The target is 8-oxo-dGTP diphosphatase.

Target sequence: MKKYNIIVVFDKTEKRILMCKRAKNPFKGKFNFVGGKVEQGETEDAAAYRELYEETGISKEDIILTRLMDFKYYTNDLELEVYSGKLNKDVTLVEEINKLSWIDRTENFCDMERFAGKSNIEHILQIVESYKEVTLK

Starting minibinder sequence: MILFILEKLKEYAKKYPINNPVLSAKQVEKAMKEVKKDPQAKKSLEHNEDQLKTILKLIEGSKDPEKIKKLLKFAIFPIYLSVFWIGIL

Structure prediction before any mutation:
């Protein structure tokens, strides 16, 4: 089963979410969370910090990531692991392939012209916020 | 088992409605129907069964409607996301 992660990053104020604009399909030109494939022999936590660093330049000293939950989709033969955190300081982002943007939480994350995930981004944000005392520490 | 947990959560969602269509008793019922007809969807939801059991016990032990609504969010979002392909990858 292929393992993927997504990493929900709030800025220091908790008002903005870090998103990447997909450079290639699927979802080319749309915003999605930072994340990627968990490599063989890699722990899930190590993969989350590695993906975040590679795509954004955010390091372990800038954020504490909390593993919120994981989902197994047996029909699709994949696992999705959800991590979240809040920056403890302002950081200079370092883009890899995808352009990075801070998106205000008040945006319409259900807008399928702008956002990946068929409104699932909004649902994931609501889960993270429901646990924010743990997920955004 | 998972269907018993869902039935109880549906009853609580009717009694303590949340103003969000995805978090309704109707959505729990949709998930129950999907789980009954698709063994792979059932297996996906059973992956989170222990978490759902824990949340249900917390709901059953509470008298505070606002706490119960919070706990229902913690249960129903994972049910929805576990049963239906999220399409984010």
């Amino acid at each position: 089963m292929k393992k993927y992660n997504i990493i929900v990053v709030f800025d220091k104020t908790e008002k903005r979410i870090l998103m990447c604009k997909r450079a290639k399909n699927p979802f080319k030109g749309k915003f999605n969370f930072v994340g990627g494939k968990v490599e063989q022999g890699e722990t899930e936590d190590a993969a989350a910090y590695r993906e975040l660093y590679e795509e954004t330049g955010i390091s372990k000293e800038d954020i504490i990531l909390t593993r919120l939950m994981d989902f197994k989709y047996y029909t699709n033969d994949l696992e999705l692991e959800v991590y979240s955190g809040k920056l403890n300081k302002d950081v200079t982002l370092v883009e890899e392939i995808n352009k990075l943007s801070w998106i205000d939480r008040t945006e319409n994350f259900c807008d399928m012209e702008r956002f990946a995930g068929k409104s699932n981004i909004e649902h994931i944000l609501q889960i993270v916020e429901s646990y924010k005392e743990v997920t955004l520490k | 088992m998972i269907l018993f947990i869902l039935e109880k959560l549906k009853e609580y969602a009717k009694k303590y409605p949340i103003n969000n269509p995805v978090l309704s008793a109707k959505q729990v019922e949709k998930a129950m129907k999907e789980v009954k007809k698709d063994p792979q969807a059932k297996k996906s939801l059973e992956h989170n069964e222990d978490q759902l059991k824990t949340i249900l016990k917390l709901i059953e032990g509470s008298k505070d409607p606002e706490k119960i609504k919070k706990l229902l969010k913690f249960a129903i979002f994972p049910i929805y996301l576990s049963v239906f392909w999220i399409g984010i990858l």

All structures and effects on binding here are computed from a model's assessment of the interface, not measured.

## Variant 1: H47→N

If the binder is edited by H47→N, it is predicted to bind less strongly. In the starting design, H47 in binder helix 3 lies against target D70 and K72 and hydrogen-bonds to D70. The smaller asparagine may cover this patch less well, but the variant cannot be placed reliably, so the cause is uncertain.

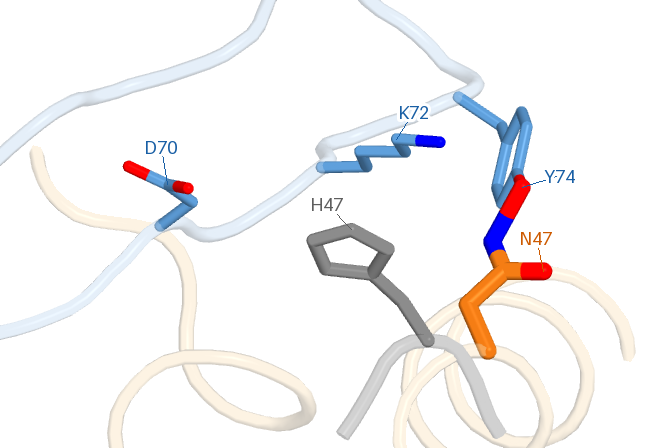
H47→N near target D70, K72 and Y74, with the old side chain gray, the new one orange and target residues blue. Throughout, dashed lines are the polar contacts of just the one model drawn; the discussion ignores those that don't recur across predictions.

## Variant 2: S44→I and F74→W

The likely effect of S44→I with F74→W is that predicted binding gets much weaker. Binder S44 hydrogen-bonds to the backbone of target K72 and Y74, while binder F74, in helix 4, touches target S130 and Y131. Isoleucine lacks serine's hydroxyl and tryptophan needs extra room, but with the mutations combined and the pose uncertain, neither can be singled out.

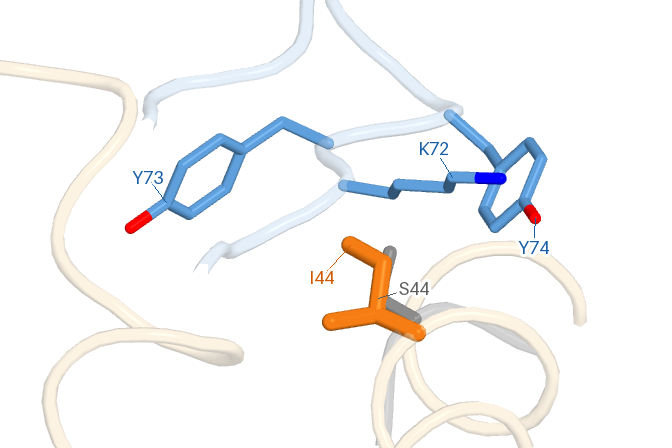
S44→I, overlaid on the earlier design's pose, near target K72, Y73 and Y74.

## Variant 3: F77→L

In the model, the F77→L variant seems to bind about as strongly as the running best. From helix 4, leucine meets the same helical target residues as phenylalanine: H123, Q126 and I127. The aromatic ring appears dispensable. The starting design remains the running best.

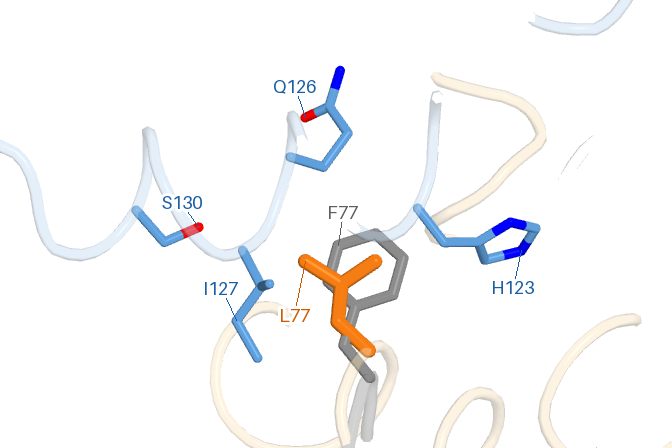
F77→L beside target H123, Q126, I127 and S130.

## Variant 4: P78→I

With P78→I, the binder is predicted to grip the target far better. Both residues touch target M69. Proline lacks a backbone NH and tends to distort helices, so replacing it plausibly steadies helix 4 while preserving a hydrophobic contact. Elsewhere, binder K73 gains a hydrogen bond to target Q126, binder V22 leaves target H123, and binder H47 loses its hydrogen bond to target D70. The mutation is carried forward.

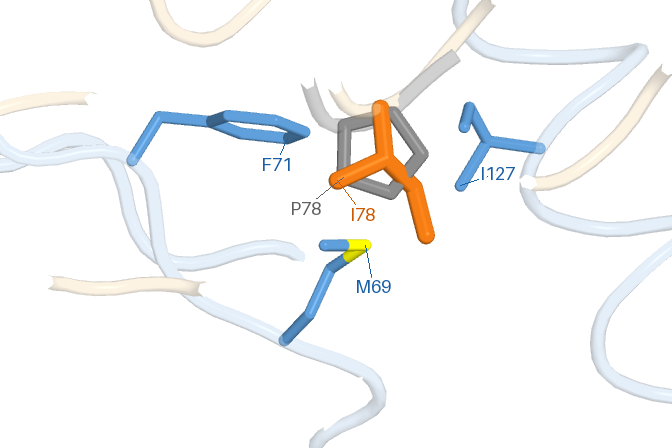
P78→I beside target M69, F71 and I127.

## Variant 5: I78→V

Calculations indicate that I78→V is roughly neutral toward complex formation. Valine still reaches target M69, with some shifts in contacts elsewhere. This fits the idea that replacing proline matters more than the exact size of the hydrophobic side chain. The binder keeps I78.

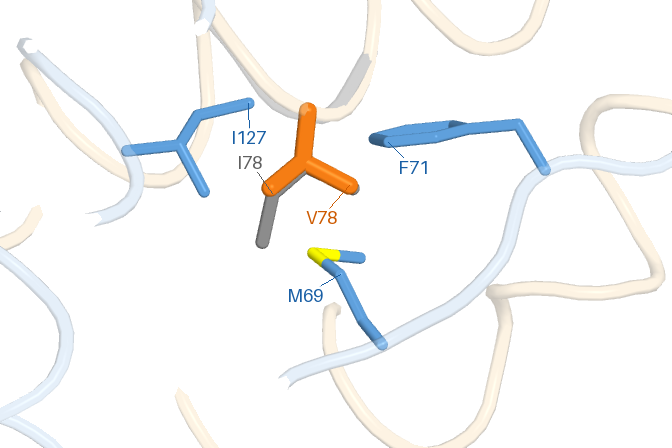
I78→V beside target M69, F71 and I127.

## Variant 6: L89→F

For L89→F, the predicted verdict is an equivalent binder. The binder's last residue rests against target Y4 and L80, and phenylalanine also reaches target I6. Binder H47 regains its hydrogen bond to target D70. These additions bring no clear benefit, and the leucine stays.

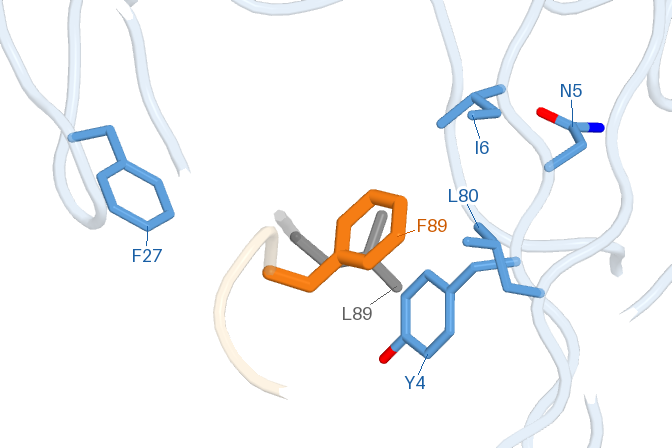
L89→F among target Y4, I6, F27 and L80.

## Variant 7: W85→Y and I86→Y

If the binder receives W85→Y and I86→Y, it is expected to bind more strongly. Both sit in its terminal loop. Y85 retains tryptophan's contacts with target Y73, N76 and L78. Binder Y86 trades target Y73 and L80 for K118, stays against N120 and adds a backbone hydrogen bond to it.

Helix 3 gains contacts too, including a hydrogen bond from binder Q51 to target Y131. The loop may be seated better, though neither mutation can take the credit alone. Both are carried forward.

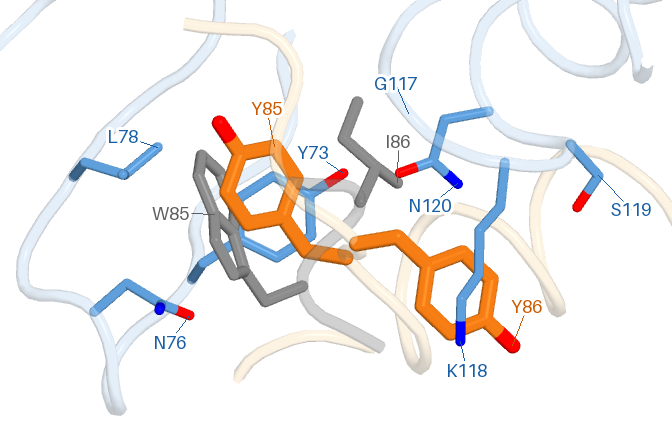
W85→Y and I86→Y near target Y73, N76, L78, K118 and N120.

## Variant 8: L89→V

The expected effect of L89→V is that binding gets neither stronger nor weaker. The shorter valine holds on to target Y4 and L78 but no longer reaches L80, suggesting that this terminal position accepts hydrophobic residues of various sizes. The running best is unchanged.

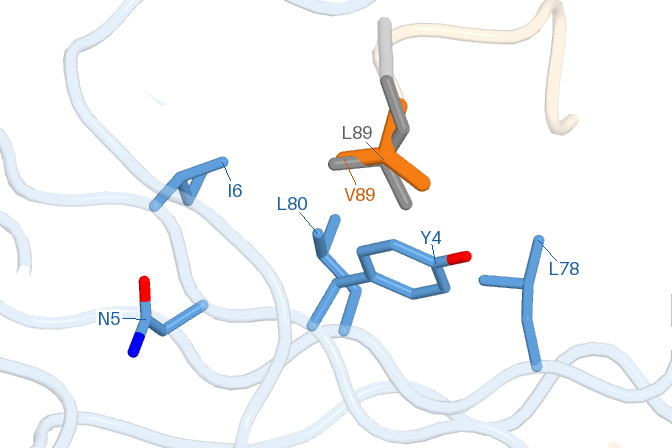
L89→V among target Y4, I6, L78 and L80.

## Variant 9: Y80→M

The Y80→M variant seems, by prediction, to bind about as strongly as the running best. In binder helix 4, either side chain leans on target H123. That contact apparently needs neither tyrosine's ring nor its hydroxyl. The mutation is not kept.

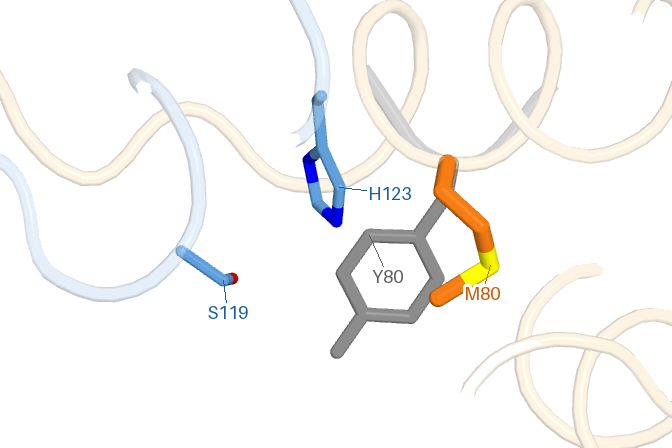
Y80→M beside target S119 and H123.

## Variant 10: K43→V and L81→A

With K43→V and L81→A, the binder's modelled grip is far worse. Binder position 43 still touches target Y74. Binder L81 nestles among target F71, N120, I124 and I127, whereas alanine keeps only F71 and the backbone hydrogen bond to target Y73. An underfilled hydrophobic pocket is a plausible cause, but binder Q40 and N48 also lose contacts, and the mutations' effects cannot be separated.

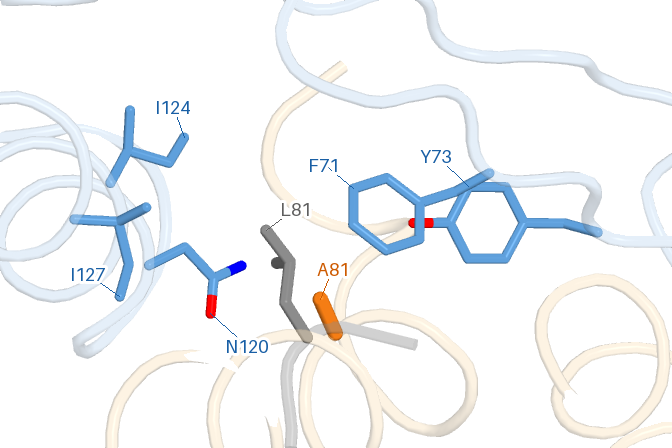
L81→A among target F71, Y73, N120, I124 and I127.

## Variant 11: H47→E and Q51→E

Calculations indicate that H47→E with Q51→E strongly disfavors complex formation. Binder position 47 keeps target K72 but loses F71. Binder position 51 loses its hydrogen bond to target Y131 and now only grazes M69. Added negative charge probably suits this patch poorly, with acidic target D70 lying between hydrophobic neighbors, though each mutation's share is unknown.

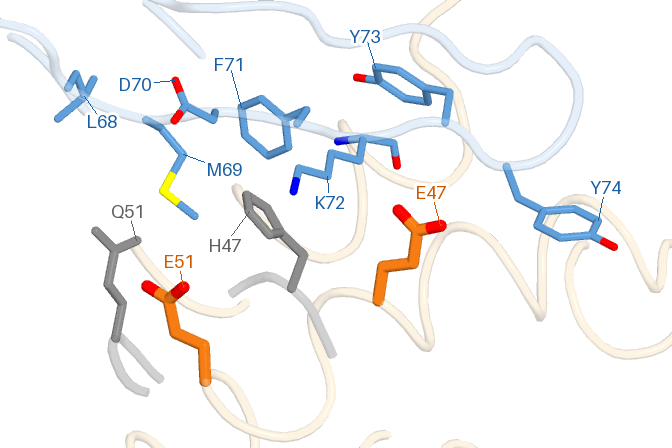
H47→E and Q51→E along target M69, D70, F71 and K72.

## Variant 12: K43→E

For K43→E, the computed verdict is an impaired binder. Lysine and glutamate both touch target Y74 from helix 3, so the contacts do not explain the loss. The charge reversal may be unfavorable over a longer range.

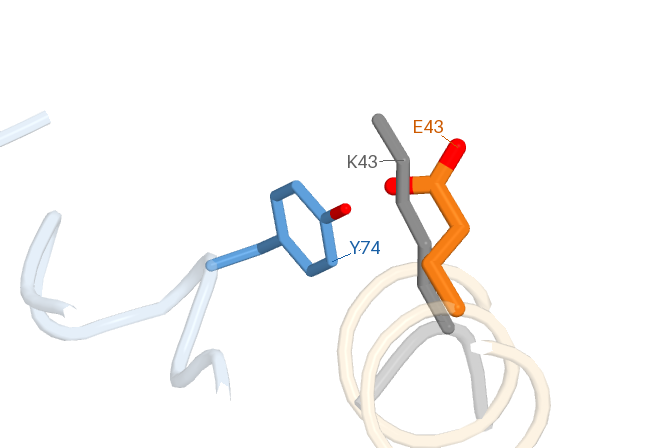
K43→E beside target Y74.

## Variant 13: S44→W

If the binder is edited by S44→W, it is predicted to bind far less strongly. Serine's small side chain hydrogen-bonds to the backbone of target K72 and Y74, and the tryptophan variant has no dependable placement. A bulky ring probably cannot fit so close to the target backbone, an inference consistent with the variant containing S44→I.

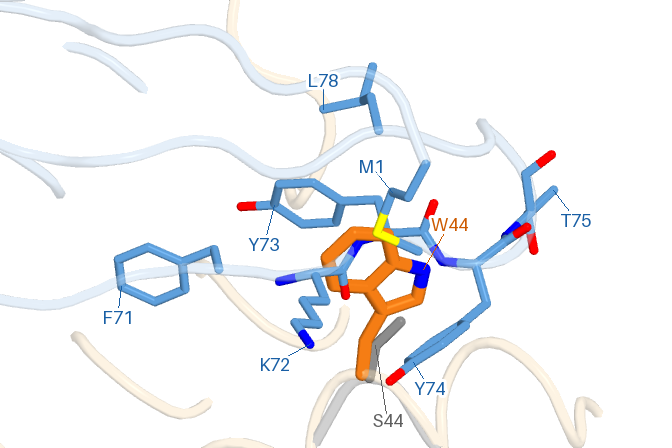
S44→W, overlaid on the earlier design's pose, near target K72, Y73, Y74 and T75.

## Variant 14: I88→V

The likely effect of I88→V is that computed binding stays about level. Valine preserves this loop residue's contact with target L80 and its backbone hydrogen bond to target N32. It also meets target N120 and I124, while binder G87 gains backbone hydrogen bonds to target G117 and N120. More contacts need not mean a better design, and the isoleucine stays.

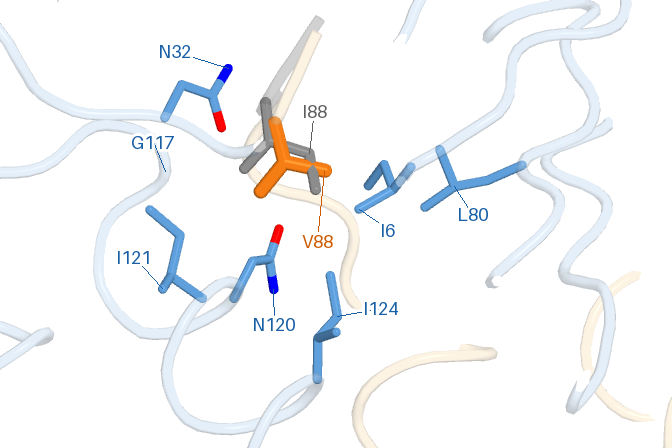
I88→V among target N32, L80, G117, N120 and I124.

## Variant 15: Q40→D and L89→V

In the model, the variant with Q40→D and L89→V seems to bind about as strongly as the running best. Aspartate in helix 3 keeps glutamine's contact with target Y74 and adds T75, while valine again gives up target L80. Since L89→V alone is neutral, Q40→D probably matters little too. Neither is kept.

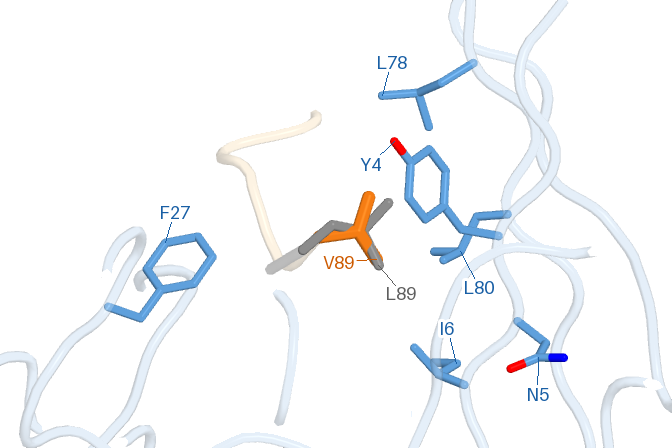
L89→V near target Y4, I6, F27, L78 and L80.

## Variant 16: F77→A

With F77→A, the binder is predicted to grip the target better. Even alanine touches target H123, Q126 and I127. Binder V22 gains contacts with target C110, S119 and E122, although binder Q51 and K73 lose their hydrogen bonds to the target. Removing bulk may let the binder settle closer to the target helix, with the leucine tried earlier perhaps still too large for that. The mutation is carried forward.

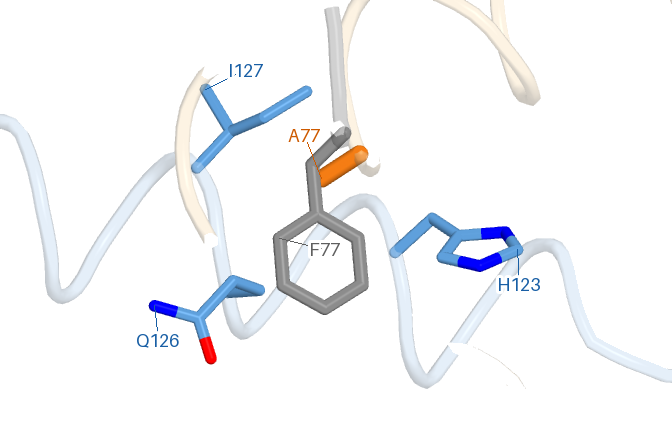
F77→A beside target H123, Q126 and I127.

## Variant 17: L81→Y

Calculations indicate that L81→Y disfavors complex formation. Tyrosine retains leucine's contacts with target F71, Y73, N120 and I124 and adds L80. However, binder K70 loses its salt bridge with target E133, and binder T54 leaves target L136. Accommodating the larger, more polar ring may shift the binder at the expense of these contacts.

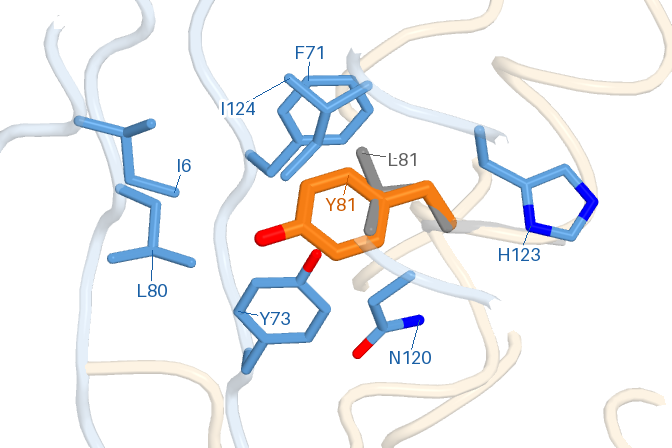
L81→Y among target F71, Y73, L80, N120 and I124.

## Variant 18: Y85→N

For Y85→N, the predicted verdict is an equivalent binder. Asparagine keeps target Y73 but loses L78, and binder I88 loses its backbone hydrogen bond to target N32. New contacts from binder Q40 and H47 may compensate. The tyrosine stays.

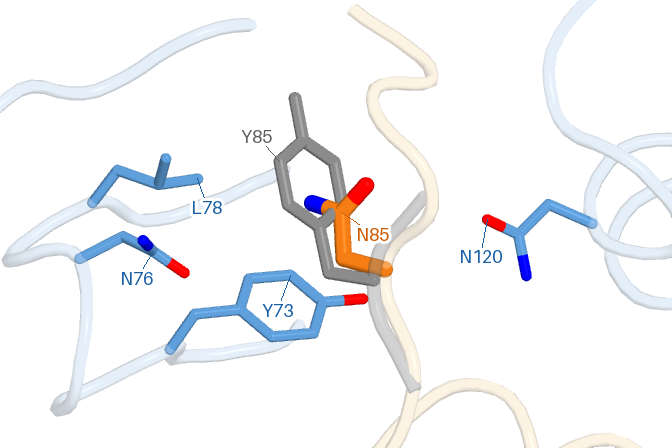
Y85→N near target Y73, N76, L78 and N120.

## What the predictions favor

The overall best is variant 16, which carries F77→A, P78→I, W85→Y and I86→Y and is predicted to bind far more strongly than the start.

Final sequence: MILFILEKLKEYAKKYPINNPVLSAKQVEKAMKEVKKDPQAKKSLEHNEDQLKTILKLIEGSKDPEKIKKLLKFAIAIIYLSVFYYGIL

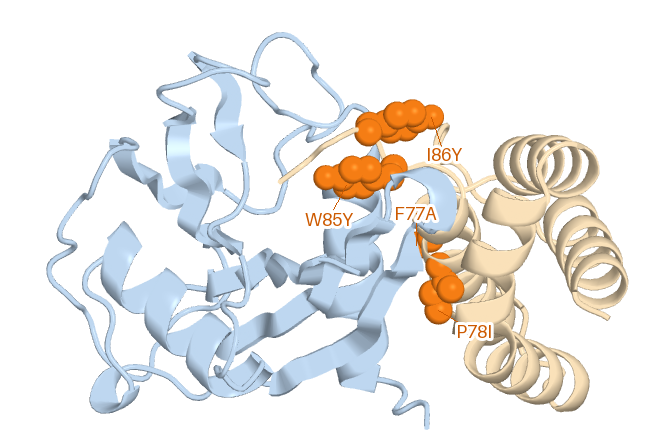
The final complex, with the target pale blue, the binder pale orange and side chains that differ from the start as orange spheres.

In binder helix 4, the predictions favor isoleucine or valine over proline at 78, facing target M69, and a small alanine at 77 against the target helix. Leucine suits binder position 81, beside target F71 and I124. Tyrosine fares worse there, and alanine, tested only alongside K43→V, is suspect.

In helix 3, they favor serine at 44 for hydrogen bonding to the target backbone, along with binder K43, H47 and Q51. The changes to avoid are bulk at 44, asparagine at 47, and glutamate at 43 or at 47 and 51 together.

In the binder's terminal loop, they favor the tyrosine pair at 85 and 86, although 85 also accepts asparagine. Binder positions 88 and 89, like 80 in helix 4, tolerate each hydrophobic replacement tried.